User: Which surface of the META domain-containing protein from Phaeodactylibacter sp. does this minibinder cover?

Target sequence: MKPIHFLSLTCLCLLSISSCKAPAGGPIEGTPWKLVYMNGDIPEELEITAVFQSGKVTGKGVCNRYFADYEIESGILKIGPVGATKMMCPENALLESQYFGVLSKAQSFSVNGKTLNMECEGAKLRFVKGEETKPASKPES

Starting binder sequence: SEEEYERYKPLYEAWLDDIIPKAPSAKDIIDNFDDYLEDFLKDNGLSFEDVEELYEQYKPEPVN

In silico complex, binder last:
């Protein structure tokens, strides 16, 4: 009765399986993100959000809804021109304008657990998972 | 102004919630918003007069 580490040679195949089973859309997509840092802490009462889905990133600046096209290639993130509604944003117009400006200059990203870090030209952004998560399963009766 | 925000918010949120999933790209939304708005109005039994002020003030445009 001896040890059974007989199949150690087959472990190498597991590495290729991991790359093939990545979720469609990758770890950045499908998650409601909330901005918590843009070259400084974002006040918690402000809701600045992003969801990456189906080739579009959408969400809320501070006052306005926005949308843009995005592409992901090998950890490189490209976000196209941002379109947004034109609602007045009296106390936070500058912050919102800064967010839209830097978002369109995204360069790369990484997701670590519940945190999204995004490198943009002239800014570092950090998001956390928002209200999410999947809505708790409804209790069935 | 805050009263205006609360009055218009449900309607423009409904526009975008309807339009964003239908469009193949964000550029298409900007380029063809009037067509998307027309479909939204028909689907909700609204006329352009019902939303004219909101359209001129809040229609999505490129930020830059």
């Amino acid at each position: 009765m001896k040890p059974i580490h007989f199949l150690s040679l087959t472990c190498l195949c597991l590495l290729s399986i991991s790359s093939c089973k990545a979720p469609a859309g990758g770890p950045i997509e499908g998650t409601p993100w909330k901005l918590v840092y843009m070259n400084g802490d974002i006040p918690e009462e402000l809701e600045i959000t992003a969801v990456f889905q189906s080739g579009k990133v959408t969400g809320k600046g501070v006052c306005n809804r926005y949308f843009a096209d995005y592409e992901i290639e090998s950890g490189i993130l490209k976000i196209g021109p941002v379109g947004a509604t034109k609602m007045m944003c009296p106390e936070n117009a500058l912050l919102e304008s800064q967010y839209f400006g830097v978002l369109s200059k995204a360069q790369s990203f990484s997701v670590n657990g519940k945190t999204l870090n995004m490198e943009c030209e002239g800014a570092k952004l950090r998001f956390v998972k928002g209200e999410e998560t999947k809505p708790a399963s409804k209790p069935e009766s | 102004s805050e009263e205006e925000y609360e009055r218009y918010k449900p309607l423009y949120e409904a526009w975008l919630d309807d339009i964003i999933p239908k469009a193949p790209s964000a550029k298409d939304i900007i380029d063809n918003f009037d067509d998307y708005l027309e479909d939204f109005l028909k689907d909700n039994g609204l006329s352009f007069e019902d939303v004219e002020e909101l359209y001129e003030q809040y229609k999505p445009e490129p930020v830059n």

Advisor: It covers strands bearing the target's Lys56, Thr58, Arg65 and Phe67 through Asp69, the loop from Val82 to Met87, and Phe100 on a helix. The binder meets them with two helices, the end of a third, and its loops and tail. None of these binders has been made or assayed, so every structure and binding effect is a prediction.

User: The starting binder is our parent sequence. What does Leu16Val/Ile20Val do in its first helix?

Advisor: Leu16 rests on the target's Arg65 and Thr85, while Ile20 lies against Thr58 and Phe67 and hydrogen-bonds through its backbone to Lys56. The prediction hardly moves, so the parent sequence stays. Val16 keeps only target Arg65, and Val20 touches Lys56 and Thr58. Slightly smaller hydrophobic side chains seem tolerable here.

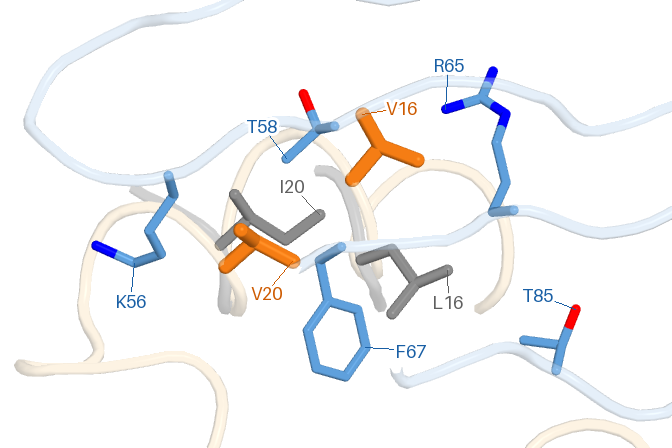
Leu16Val/Ile20Val near target Lys56, Thr58, Arg65, Phe67 and Thr85, with old side chains gray, new ones orange and target residues blue. Throughout, dashed lines are the polar contacts of just the one model drawn; only those that persist from model to model count as bonds in the text.

User: What about Ile20Trp/Tyr58Val/Pro60Tyr?

Advisor: Binder Ile20 and Pro60 both touch target Phe67, and Tyr58 leans on target Lys86 and Met87. This variant comes out far behind in the prediction and is dropped. No reliable pose emerges. Two large rings may crowd Phe67 while valine leaves a gap at the target's loop, but the effects cannot be separated.

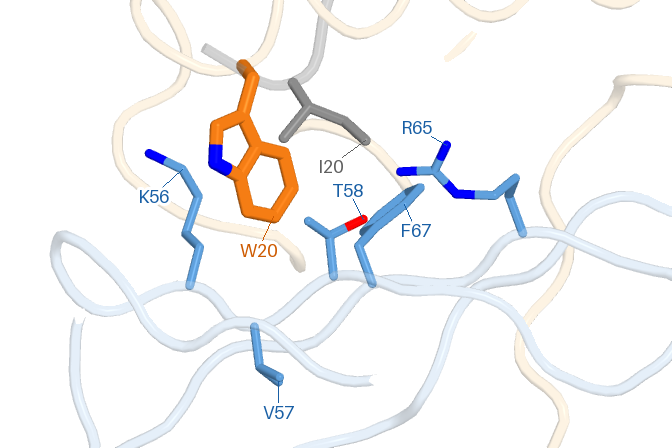
Ile20Trp with target Lys56, Thr58, Arg65 and Phe67.

User: And Glu13Arg/Ile20Tyr/Tyr58Asp?

Advisor: Binder Glu13 forms a salt bridge with target Arg65, and Ile20 and Tyr58 sit as before. The modelled interaction gets much weaker, with no dependable placement of the binder. Like the previous step, this puts a ring at binder position 20 and removes one at 58, so either could be responsible.

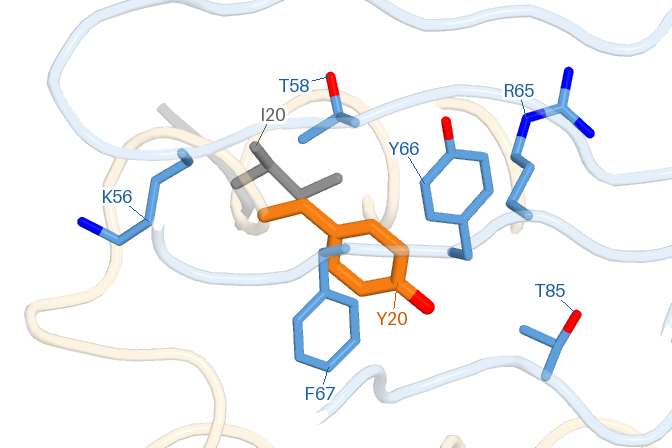
Ile20Tyr with target Lys56, Thr58, Arg65 and Phe67.

User: What does Glu13Arg do alone?

Advisor: It removes that salt bridge to target Arg65, yet the predicted effect is neutral. Arg13 makes no lasting contact, while binder Glu56 and Gln57 pick up target Lys86. The bridge looks dispensable, which points to the other mutations in the previous step.

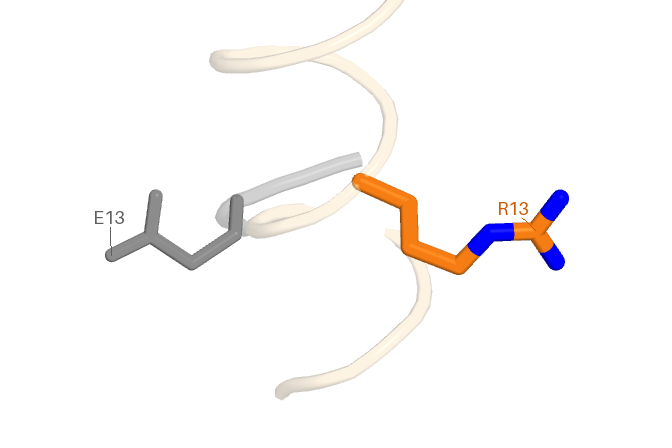
Glu13Arg, with the old binder laid onto the new pose and no target residue near enough to draw.

User: How does Leu16Glu/Glu61Pro fare?

Advisor: Leu16 covers target Arg65 and Thr85. Binder Glu61, in the tail, pairs its backbone with target Ala84 and forms a salt bridge with Lys86. The variant is predicted to bind more weakly, and its pose is uncertain. Proline lacks both the charge and a backbone NH, so it may disrupt that pairing, though Glu16 could also contribute.

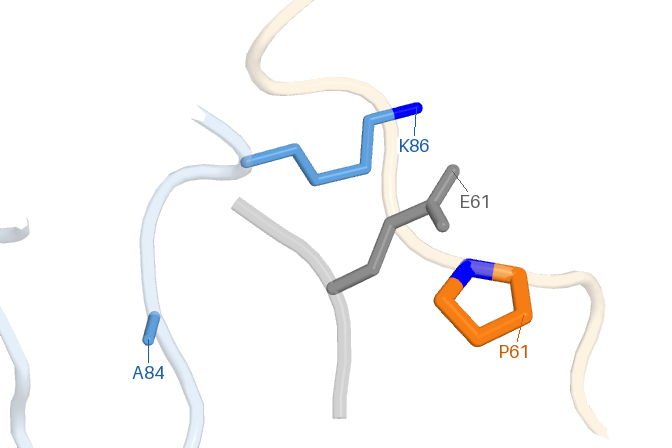
Glu61Pro with target Ala84 and Lys86, the variant laid onto the earlier design's pose.

User: Farther along the tail, what about Val63Ile?

Advisor: Binder Val63 pairs its backbone with target Val82 and nestles among Val82, Ala84 and Phe100. The mutation is expected to hurt. Isoleucine keeps all those contacts, so they do not explain the loss; perhaps the site has little room for an extra carbon.

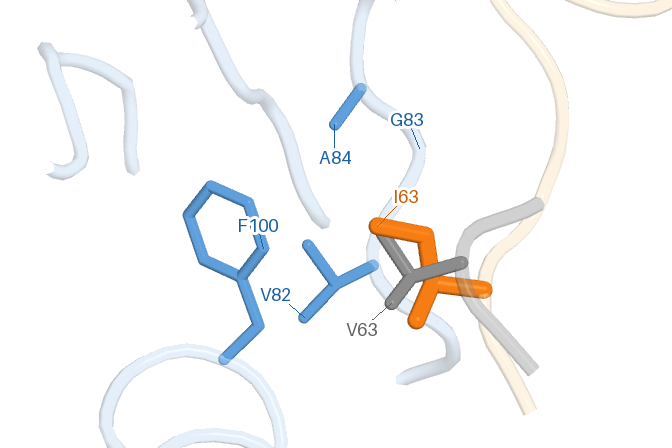
Val63Ile with target Val82, Gly83, Ala84 and Phe100.

User: What happens with Lys59Gln?

Advisor: Binder Lys59 only grazes target Ala84 and Lys86. Predicted binding stays level, and the parent sequence is retained. Gln59 settles against target Lys86, but neither that contact nor removing the positive charge seems to matter much.

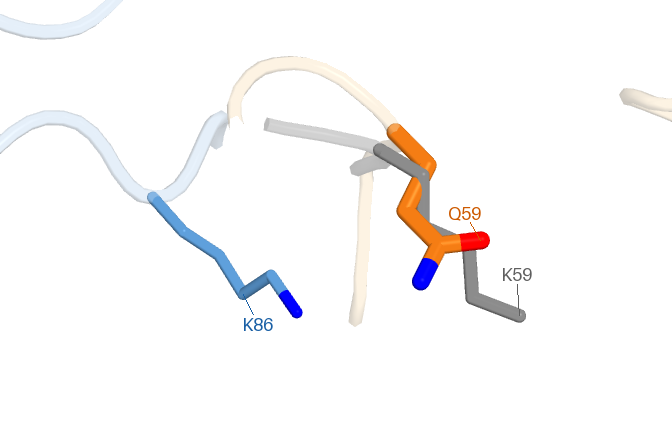
Lys59Gln beside target Lys86.

User: And Glu61Gln?

Advisor: Glu61 supplies the backbone pairing with target Ala84 and the salt bridge to Lys86. Glutamine comes out behind in the prediction. It preserves the pairing but offers Lys86 only a neutral hydrogen bond, suggesting that the negative charge itself is useful.

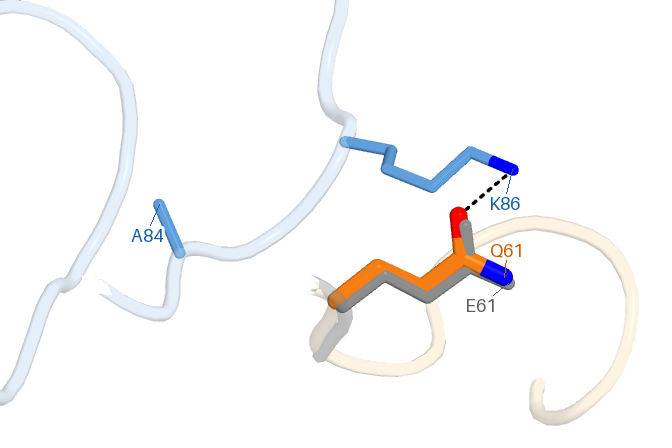
Glu61Gln with target Ala84 and Lys86.

User: What about Glu13Asn?

Advisor: This replaces the acid lying against target Arg65 with a short amide. The modelled interaction is about as strong as before. Asn13 merely brushes Arg65, further evidence that this salt bridge contributes little.

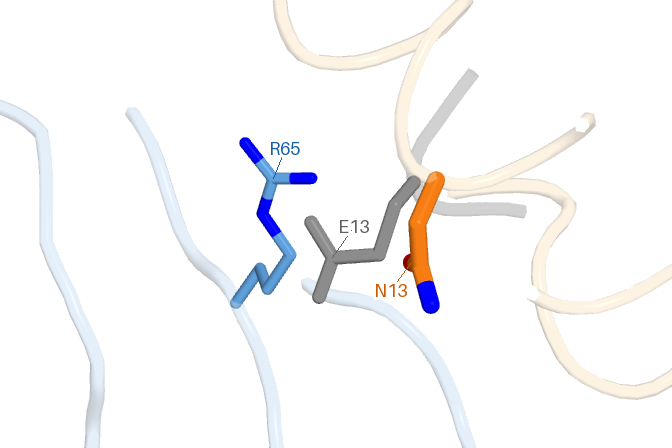
Glu13Asn near target Arg65, with the old binder laid onto the new pose.

User: How about Glu13Asp/Ser25His/Lys27Tyr?

Advisor: Besides Glu13's bridge, this affects binder Ser25, which skims target Lys56 and Asp69, and Lys27 in the second helix, whose backbone bonds to Asp69. The prediction is essentially unchanged. Asp13 keeps the bridge and adds a backbone hydrogen bond to Arg65, while His25 and Tyr27 scarcely reach the target. These positions appear permissive.

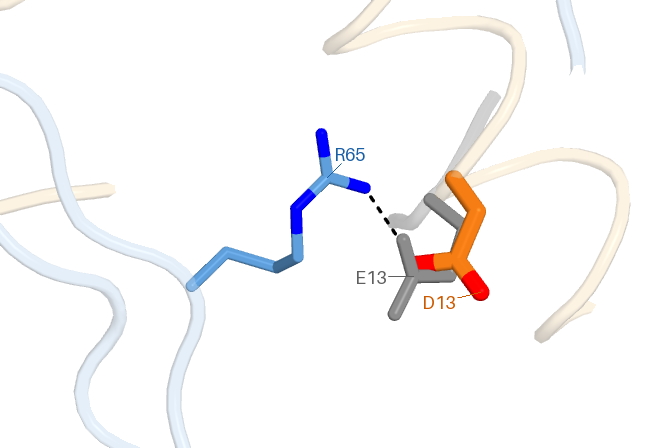
Glu13Asp beside target Arg65.

User: What does Ala26Lys/Ile29Leu do in that second helix?

Advisor: Ala26 sits against target Phe67, Ala68 and Asp69, with a backbone bond to Asp69, and Ile29 also touches Phe67. The predicted effect is negative, and no trustworthy pose results. A charge may suit this largely nonpolar patch poorly, or leucine's different branching may disturb the fit.

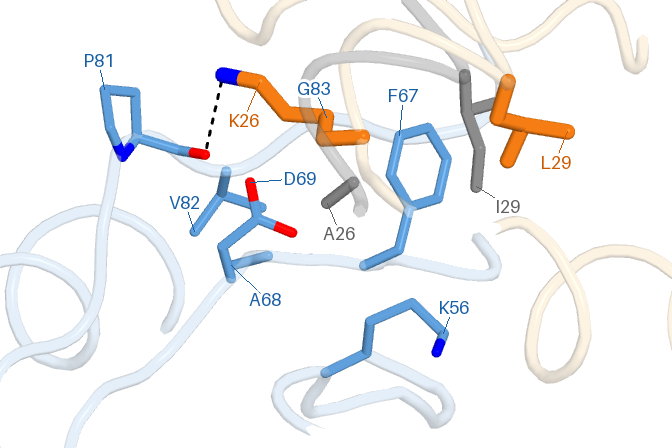
Ala26Lys/Ile29Leu with target Lys56, Phe67, Ala68, Asp69 and Pro81 through Gly83.

User: And Glu13Tyr/Lys27Phe?

Advisor: The old binder residues engage target Arg65 and Asp69, respectively. The pair is expected to hurt, so the parent sequence stands. Tyr13 lies on target Arg65 and bonds to the Cys63 backbone, while Phe27 trades Asp69 for Pro81. Both positions accept other substitutions, and these contacts leave the loss unexplained.

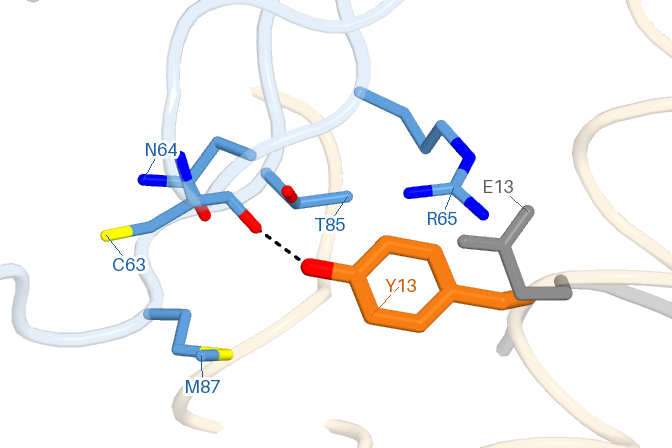
Glu13Tyr with target Cys63, Asn64, Arg65, Thr85 and Met87.

User: What about Pro21Ala?

Advisor: Binder Pro21, late in the first helix, has no stable contact with the target. The variant is predicted to bind much more tightly and becomes the parent sequence. The Ala21 backbone bonds to target Lys56, binder Gln57 pairs with the Lys86 backbone, and Tyr58 reaches Thr85. The same contacts appear in the previous step, however, so they cannot explain the gain alone. Alanine restores a backbone NH and may let the helix form more regularly.

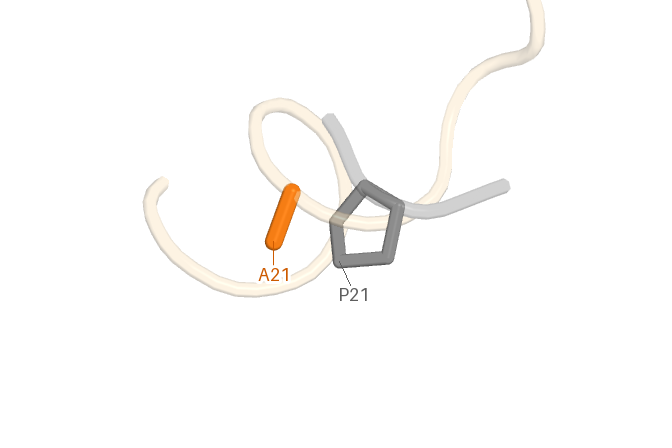
Pro21Ala, with no target residue close enough to draw.

User: On that parent sequence, how does Ser1Gly/Glu56Tyr/Pro62Lys fare?

Advisor: Binder Ser1 makes no regular contact, Glu56 grazes target Lys86, and Pro62 brushes target Val82 and Gly83. The modelled interaction gets stronger, and all three mutations carry forward. Only Lys62 holds a contact, against target Pro81, while binder Val63 loses Ala84. Removing proline may let the tail settle better, but no mutation is isolated.

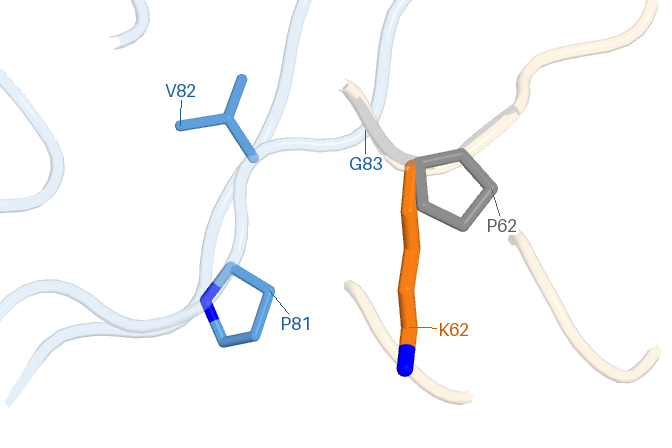
Pro62Lys with target Pro81, Val82 and Gly83.

User: What about Tyr12Phe/Leu16Val?

Advisor: By now binder Tyr12 has no persistent contact, and Leu16 touches only target Arg65. The pair comes out ahead in the prediction and joins the parent sequence. Neither new residue holds on to the target, though binder Ile29 gains target Lys56 and Lys27 loses its bond to Asp69. The benefit may be indirect, through the binder's own packing.

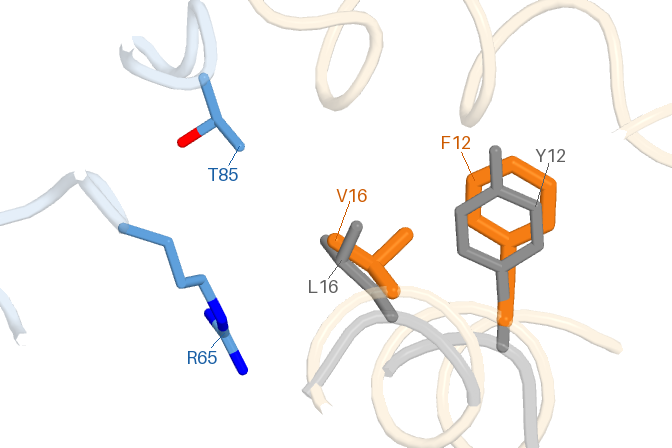
Tyr12Phe/Leu16Val near target Arg65 and Thr85.

User: What does Ala26Ser/Lys62Gln do?

Advisor: Ala26 touches target Phe67 and Ala68 and bonds to Asp69, while Lys62 rests on target Pro81. Predicted binding holds steady, leaving the parent sequence in place. Both replacements keep those contacts, so a positive charge at binder position 62 seems unnecessary.

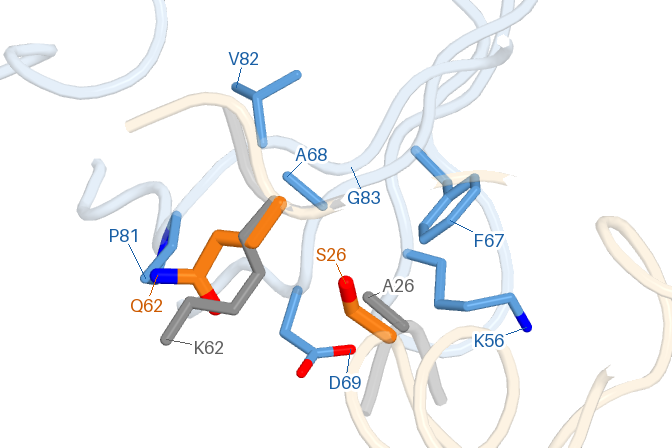
Ala26Ser/Lys62Gln with target Phe67, Ala68, Asp69 and Pro81.

User: And Ala26Tyr/Ile29Met?

Advisor: Ala26 sits as just described, and Ile29 touches target Lys56 and Phe67. The predicted effect is negligible, and neither mutation is kept. Tyr26 spreads from target Phe67 to Pro81, Val82 and Gly83, Met29 keeps only Phe67, and binder Asn64 lets go of target Val82 and Phe100. Gains and losses may cancel. Since tyrosine fits, bulk alone is unlikely to explain the earlier result with Lys26.

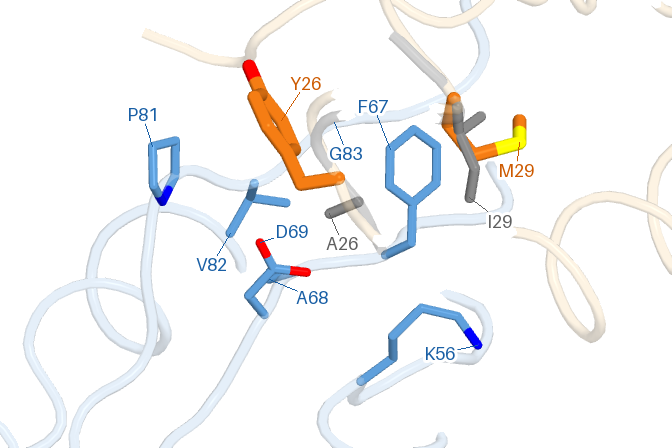
Ala26Tyr/Ile29Met with target Lys56, Phe67, Asp69 and Pro81 through Gly83.

User: What about Ala23Asp?

Advisor: Binder Ala23, in the loop after the first helix, bonds through its backbone to target Lys56. The modelled interaction gets weaker, and the mutation is dropped. Asp23 keeps that bond but forms no salt bridge, and binder Asn64 again loses target Val82 and Phe100. That loss is tolerated in the previous step, so the cause remains unclear.

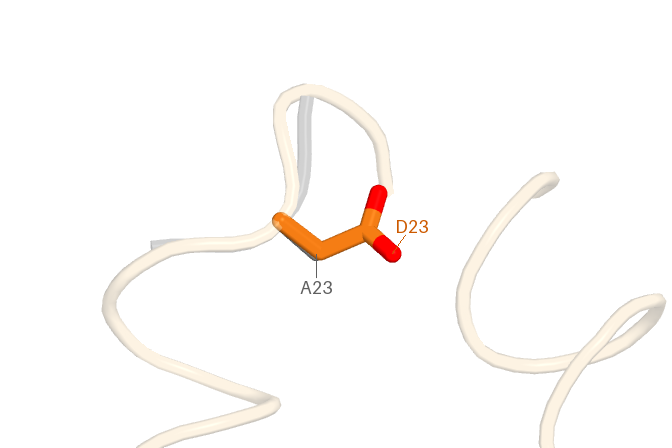
Ala23Asp, with no target residue within drawing range.

User: Which design is best overall?

Advisor: The one carrying Ser1Gly/Tyr12Phe/Leu16Val/Pro21Ala/Glu56Tyr/Pro62Lys. It comes out far ahead of the starting binder in the prediction, with a confidently modelled interface.

Final binder sequence: GEEEYERYKPLFEAWVDDIIAKAPSAKDIIDNFDDYLEDFLKDNGLSFEDVEELYYQYKPEKVN

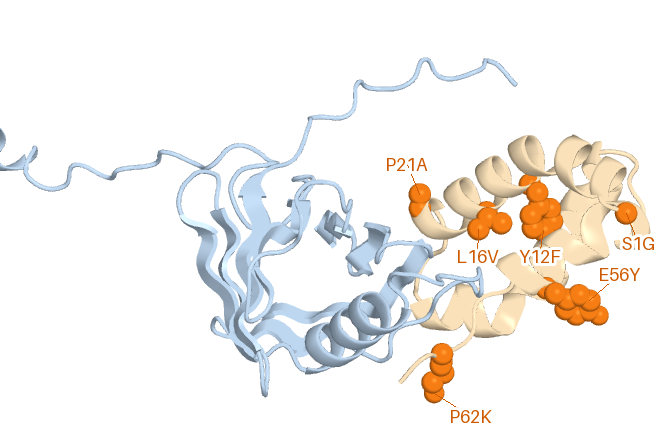
The whole final complex, with the target pale blue, the binder pale orange and side chains that differ from the start as orange spheres.

User: So what does this target want from a binder?

Advisor: The predictions favor a nonpolar cluster around target Phe67, supplied by binder Ile20, Ala26, Ile29, Ile30 and Pro60. Position 20 suits a modest aliphatic side chain, while 26 can accommodate serine or tyrosine. Binder Asp17 pairs with target Arg65, and Tyr58 covers Arg65, Thr85 and Met87.

They also favor backbone hydrogen bonds: binder Ala21 and Ala23 to target Lys56, and binder Gln57, Glu61 and Val63 to target Lys86, Ala84 and Val82. Along that tail, keep an acid at 61 and valine at 63, with Asn64 reaching target Val82, Phe100 and Ser104. Binder position 13 needs no particular charge.

Avoid proline at binder position 21, aspartate at 23, glutamine at 61 and isoleucine at 63. With less certainty, because they appear only in combinations, the predictions also disfavor large rings at 20, losing Tyr58, lysine at 26 and proline at 61.